Researcher: The target is a DUF2642 domain-containing protein from Fusobacterium: MKELLQKLAWKKCHIATVNHKFRDVTILDVADGFVLIETDEKEKVLINLQFVRVVVEAKEDALPPVFVPHDL

The starting nanobody is: EVQLVESGGGLVQPGGSLTLSCAASGFSIRYSSLAWYRQAPGKKRELVAGILSGGTTNYMDSVKGRFTISRDNAKNSVYLQMNSLRAEDTAVYYCAAVDLRSPPGPMYWGQGTLVTVSS

In silico complex, binder last:
């Protein structure tokens, strides 16, 4: 998990955790069992890697991401 | 006071090369995650390249193979080597950094350096 998340550094991603879905976040670092992200609202969030379930890179010119949060 | 200062921008012919530098002061980049962004007129600011504190790099697809991000912790600087420049690379280039010491600091931005690729 850590090495895969590091390959997405600074890219926009969608992240699903056990109890929350983060859309359009930027991965800033992965260390000490955590991923640090920044949201579109410029909030920094530390997420324990044990609770991360799905990570998808947000790409404009590719097929839609497999994980897409529908309900607001 | 924390500062990031970009340099190395200018006018260059298509196919040419430039090296951008970003000198940090007021914090050490040794424990920072760093990136280069660019913004062309009328467009959103976009990631060009990123480098984690551990050295892992990423690039936007259109610059892979042409651009290289690097860091020199001893000089407290991050670099962007830009080769095979194209007109669509014309933009203001910004250095960004997050200091990851505990607690993680805010994201810092430079004021930018202009790169113009034109005949």
């Amino acid at each position: 998990m850590k090495e895969l998340l590091q390959k997405l550094a600074w890219k926009k991603c969608h992240i699903a955790t056990v109890n929350h879905k983060f859309r359009d976040v930027t991965i800033l670092d992965v260390a000490d069992g955590f991923v640090l992200i920044e949201t579109d609202e410029k909030e920094k969030v530390l997420i324990n890697l044990q609770f991360v379930r799905v990570v998808v890179e947000a790409k404009e010119d590719a097929l839609p991401p497999v994980f897409v949060p529908h309900d607001l | 006071e924390v500062q990031l200062v970009e340099s190395g921008g200018g006018l260059v012919q298509p196919g040419g090369s430039l090296t951008l530098s970003c000198a940090a002061s007021g914090f050490s980049i040794r424990y920072s995650s760093l990136a280069w962004y660019r913004q062309a007129p009328g467009k959103k600011r976009e990631l060009v390249a990123g480098i984690l504190s551990g050295g892992t790099t990423n690039y936007m697809d259109s610059v892979k193979g042409r651009f290289t991000i690097s860091r020199d912790n001893a000089k407290n600087s991050v670099y962007l080597q830009m080769n095979s420049l194209r007109a669509e690379d014309t933009a203001v280039y910004y250095c960004a950094a997050v200091d990851l010491r505990s607690p993680p600091g805010p994201m810092y931005w430079g004021q930018g350096t202009l790169v113009t690729v034109s005949s």

Where do they meet?

Modeller: The site runs from helical target Gln6 through Ala9 to strands carrying Trp10, Leu28, Asp29 and Lys44. Binder loops and framework surround target Trp10. Numbering is sequential along each chain, not by antibody convention. All structures and outcomes here are computed, not observed.

Researcher: Binder Ser33, in CDR1, touches target Trp10 and hydrogen-bonds to it and to the Leu28 backbone. Is Ser33→Ile expected to enhance or reduce affinity?

Modeller: Expected to reduce it. No reliable pose emerges, but isoleucine lacks the hydroxyl and may crowd the site. The start remains the reference, our best design so far.

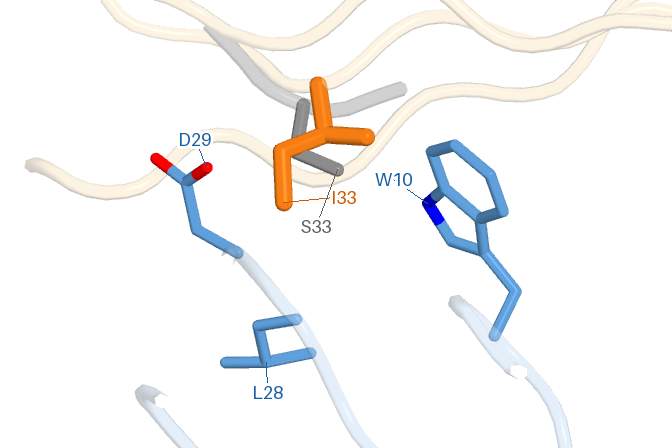
Ser33→Ile near target Trp10, Leu28 and Asp29, with the old side chain gray, the new orange and target residues blue. These views use one predicted model apiece and draw its polar contacts as dashes; the discussion ignores those that don't recur across predictions.

Researcher: Binder Pro106, in CDR3, grazes target Lys44. Will Pro106→Asp let the binder engage more strongly?

Modeller: No, less strongly, by prediction. Its placement is uncertain; losing proline's rigidity may unsettle the loop.

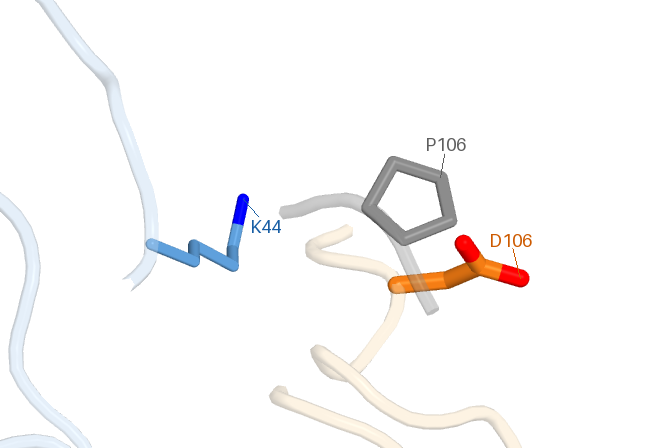
Pro106→Asp near target Lys44.

Researcher: Binder Ser53, in CDR2, hydrogen-bonds to target Asp29. Is Ser53→His tolerated without loss of affinity?

Modeller: Yes, predicted affinity is about unchanged. Histidine can also donate a hydrogen bond, though no dependable pose confirms one. Serine stays.

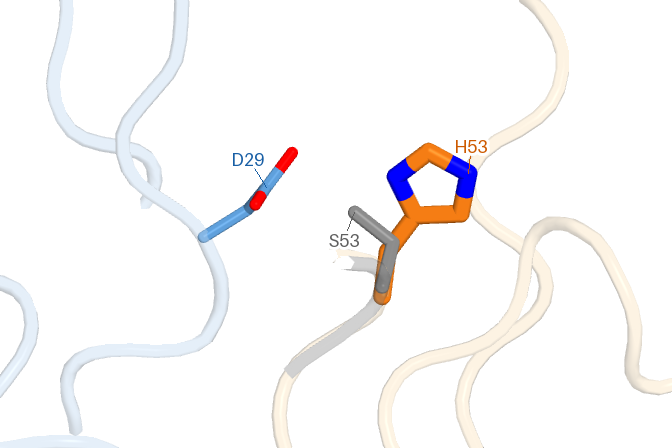
Ser53→His near target Asp29.

Researcher: Binder Asn58 hydrogen-bonds to the target backbone at Lys7 and Ala9, Leu100 rests against target Asp29, and Gly105 skims target Lys44. Does Asn58→Gln/Leu100→His/Gly105→Glu help or hurt?

Modeller: It hurts predicted binding and leaves the pose unresolved. Longer glutamine might misalign those bonds, but this round cannot separate the swaps.

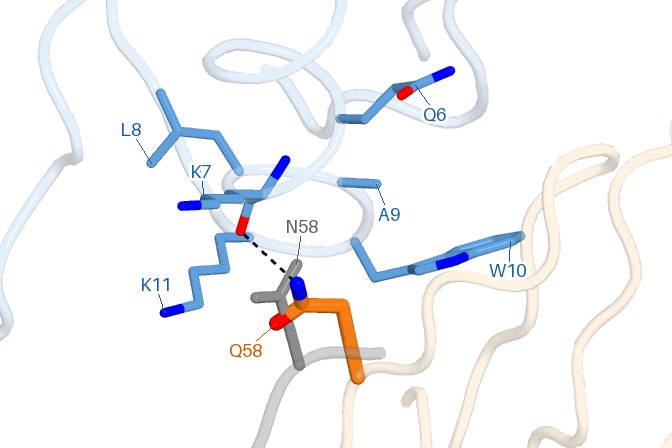
Asn58→Gln near target residues Gln6 through Lys11.

Researcher: Binder Gly105 has only that glancing contact with target Lys44. Should Gly105→Phe enhance or reduce affinity?

Modeller: It is expected to enhance it. The ring lies against target Leu36, Lys44 and Leu46, and the backbone hydrogen-bonds to that lysine. Covering two leucines and lysine's hydrocarbon stem probably explains the gain. This becomes the reference.

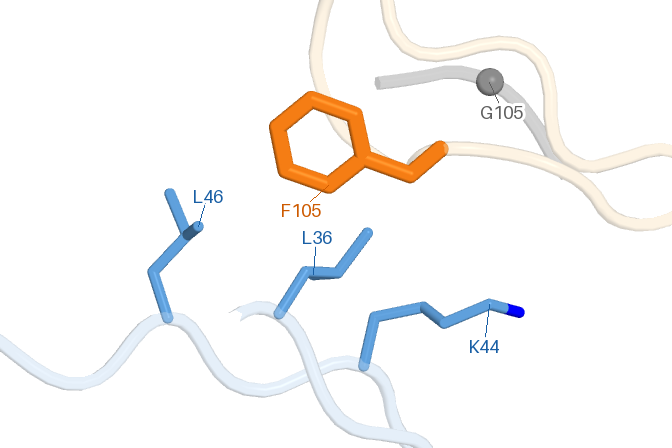
Gly105→Phe near target Leu36, Lys44 and Leu46.

Researcher: Binder Leu34, in CDR1, hydrogen-bonds through its backbone to target Trp10. Will Leu34→Met strengthen engagement?

Modeller: No, modelled binding is about as strong. The bond persists, and the similarly sized side chains seem interchangeable. The reference stands.

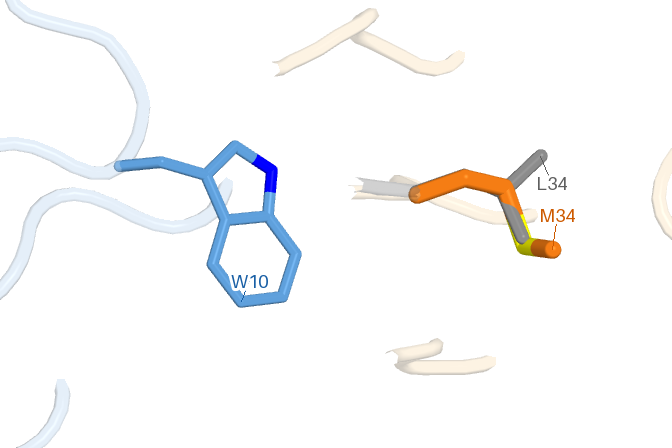
Leu34→Met near target Trp10.

Researcher: Is Leu34→Gly, removing the side chain behind that same bond, tolerated?

Modeller: Yes, and predicted affinity even improves. The bond remains, while binder Leu52 loses contact with target Asp29, so contacts do not explain the gain. Perhaps glycine lets the backbone settle better around target Trp10. It joins the reference.

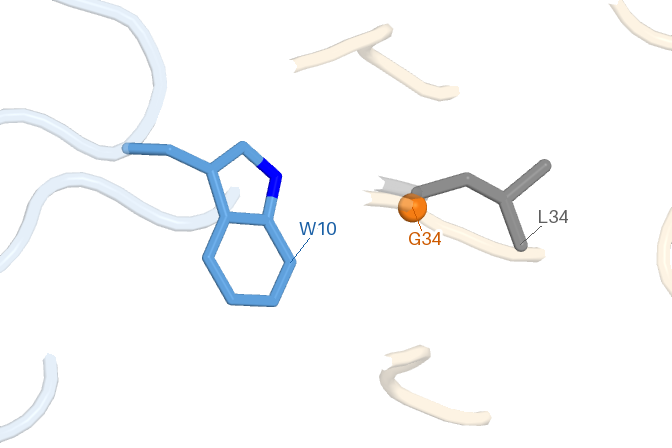
Leu34→Gly near target Trp10.

Researcher: Binder Ile29 has no lasting target contact, Pro104 brushes target Lys44, and Phe105 covers target Leu36, Lys44 and Leu46. Does Ile29→Val/Pro104→Gly/Phe105→Tyr help or hurt?

Modeller: It helps, by prediction. Val29 and Gly104 contact as little as their predecessors, and Tyr105 keeps its contacts except target Leu46. Binder Tyr37 gains a hydrogen bond to the target Trp10 backbone, and binder Leu52 reaches target Val30. The interface may seat better, though no single swap earns the credit. All three enter the reference.

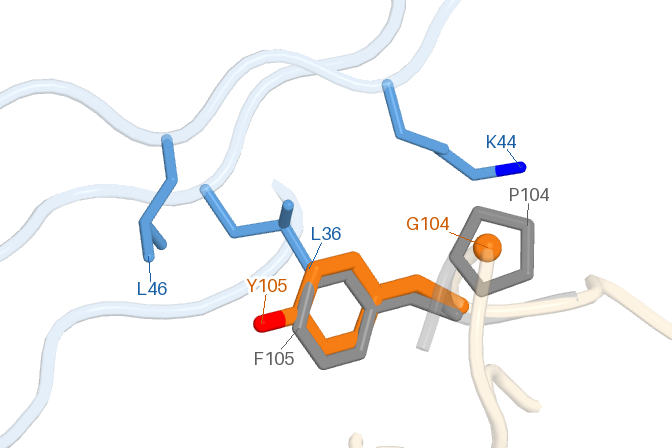
Phe105→Tyr/Pro104→Gly near target Leu36, Lys44 and Leu46.

Researcher: Binder Gly34 still bonds through its backbone to target Trp10. Is Gly34→Tyr expected to raise or lower affinity?

Modeller: Expected to lower it. The bond survives, so contacts offer no explanation; tyrosine may take away useful backbone freedom. Glycine stays.

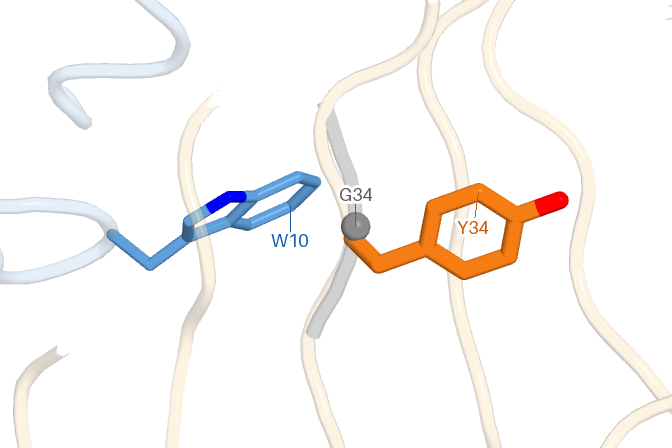
Gly34→Tyr near target Trp10.

Researcher: Binder Ser33 now touches target Asp29, besides bonding to Trp10 and Leu28. Will Ser33→Gly make binding stronger?

Modeller: No, it is predicted to be weaker. Glycine loses both hydrogen bonds and only grazes target Trp10. Binder Tyr37 also loses its bond. New contacts from binder Ile51 and Asn58 apparently cannot make up for the missing hydroxyl.

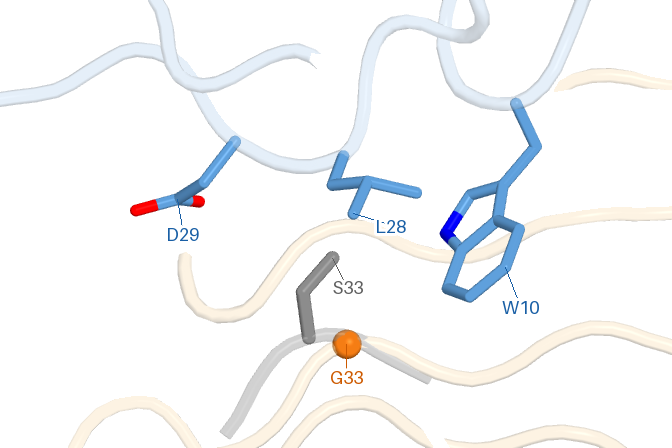
Ser33→Gly near target Trp10, Leu28 and Asp29.

Researcher: Binder Leu52 meets target Gln6, Ala9 and Val30; binder Tyr105, target Leu36 and Lys44; binder Met107, target Trp10 and Leu28. Is Leu52→Tyr/Tyr105→Phe/Met107→Val tolerated?

Modeller: Yes, with computed affinity about unchanged. Tyr52 spreads wider and hydrogen-bonds to the target backbone at Leu5 and Ala9, while the other two keep their partners. Losses may offset this: binder Ser33 no longer presses against target Trp10, and binder Asn58 drops its bond to target Lys7. The reference stands.

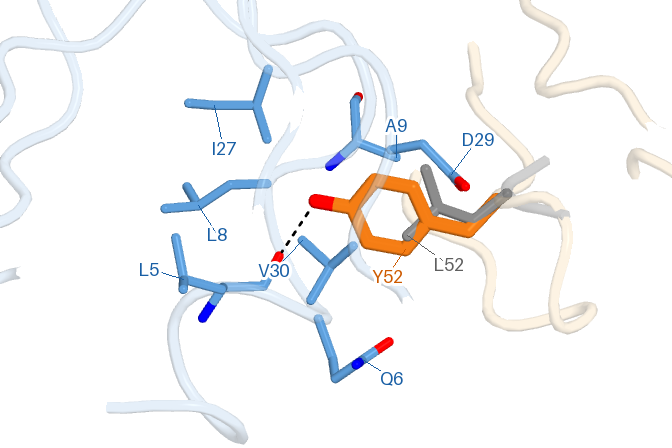
Leu52→Tyr near target Leu5, Gln6, Ala9 and Val30.

Researcher: Binder Ser33 bonds to target Trp10, which binder Ile51 skims, and Leu52 touches target Gln6, Ala9 and Val30. Does Ser33→Trp/Ile51→Leu/Leu52→Val help or hurt?

Modeller: It hurts predicted binding greatly, with no trustworthy pose. Tryptophan may not fit serine's space, though the other swaps could contribute.

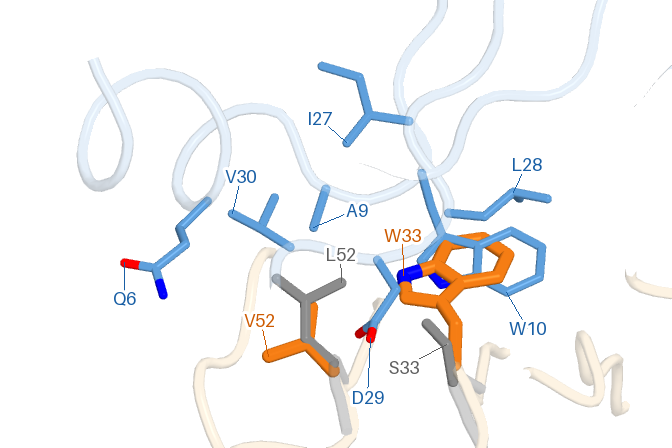
Leu52→Val/Ser33→Trp, overlaid on the earlier design's pose, near target Gln6, Trp10, Leu28 and Val30.

Researcher: Binder Pro106 now makes no persistent target contact. Should Pro106→Asp enhance or reduce affinity in this reference?

Modeller: Neither is expected, so proline stays. Aspartate makes no lasting contact either. Its earlier penalty may have depended on the surrounding loop, which has since changed.

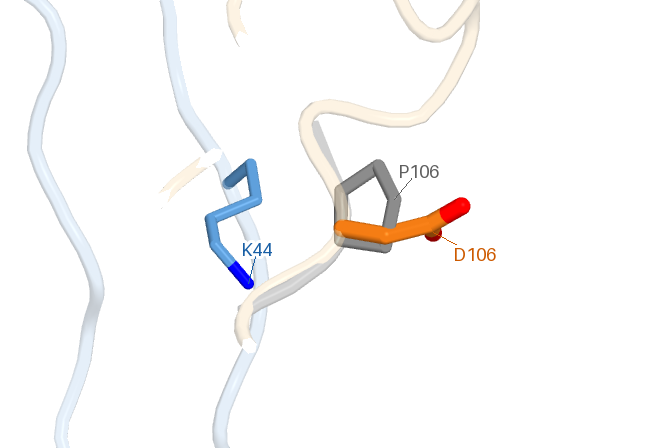
Pro106→Asp with target Lys44.

Researcher: Binder Ala35 sits against target Trp10, binder Gly50 just reaches it, and Gly104 brushes target Lys44. Will Ala35→Met/Gly50→Met/Gly104→Asp strengthen engagement?

Modeller: No, modelled binding is far weaker, without a settled pose. Two methionines could fill the space target Trp10 needs, but no swap is isolated.

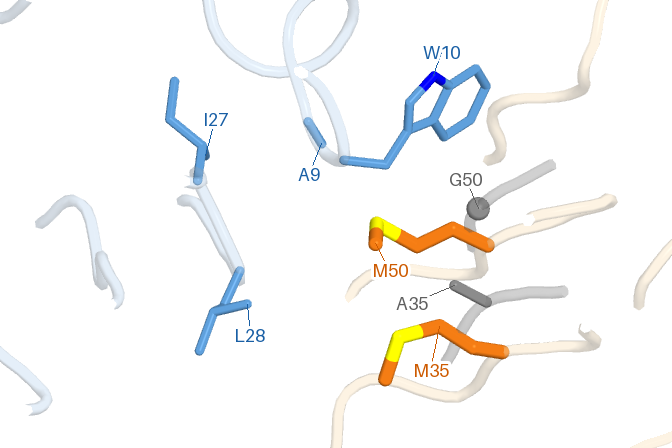
Gly50→Met/Ala35→Met near target Ala9, Trp10, Ile27 and Leu28.

Researcher: Binder Ser33 and Ala35 both touch target Trp10, while Gly104 grazes target Lys44. Is Ser33→Thr/Ala35→Val/Gly104→Leu tolerated?

Modeller: No, much predicted affinity is lost, and the pose is uncertain. Even modest branching may crowd target Trp10, although Leu104 could also disturb CDR3.

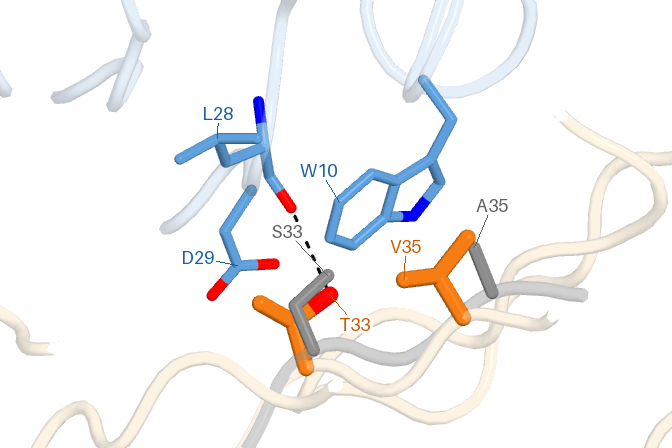
Ser33→Thr/Ala35→Val near target Trp10, Leu28 and Asp29.

Researcher: Binder Tyr105 lies against target Leu36 and Lys44. Does Tyr105→Asp help or hurt?

Modeller: It hurts, by prediction. The backbone bond to target Lys44 remains, but the ring's packing disappears, and binder Met107 leaves target Leu28. This patch seems to favor nonpolar coverage over a charge opposite the lysine's.

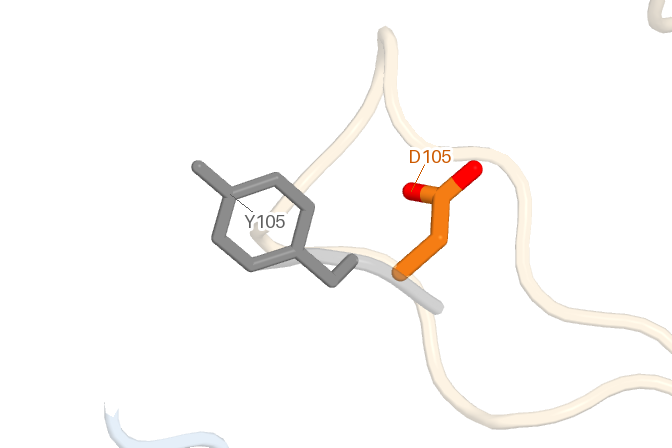
Tyr105→Asp, with the old binder overlaid on the new pose.

Researcher: Which design is best overall?

Modeller: The one carrying Ile29→Val/Leu34→Gly/Pro104→Gly/Gly105→Tyr. It is predicted to bind far better than the start, with moderate confidence in its interface.

Its sequence is: EVQLVESGGGLVQPGGSLTLSCAASGFSVRYSSGAWYRQAPGKKRELVAGILSGGTTNYMDSVKGRFTISRDNAKNSVYLQMNSLRAEDTAVYYCAAVDLRSPGYPMYWGQGTLVTVSS

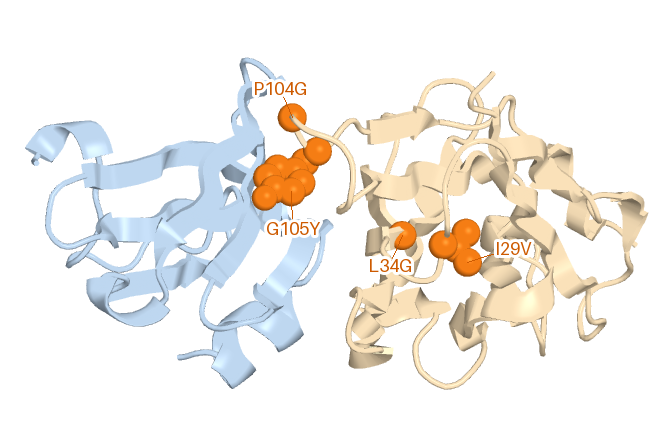
The final complex, target pale blue and binder pale orange, with side chains differing from the start as orange spheres.

Researcher: What does this target want from a binder?

Modeller: The predictions favor a snug pocket for target Trp10, with small binder Ser33 and Ala35 and nonpolar walls from Tyr37, Leu47, Ala96, Val98 and Met107. Alongside, binder Asn58 hydrogen-bonds to the target backbone, and Ser53 to target Asp29. They also favor glycine at binder position 34 and an aromatic ring at 105 against target Leu36 and Lys44. They disfavor losing the Ser33 hydroxyl, tyrosine at 34 and aspartate at 105. Added bulk at 33, 35 or 50 looks risky too, though the evidence for the latter two comes only from combined swaps.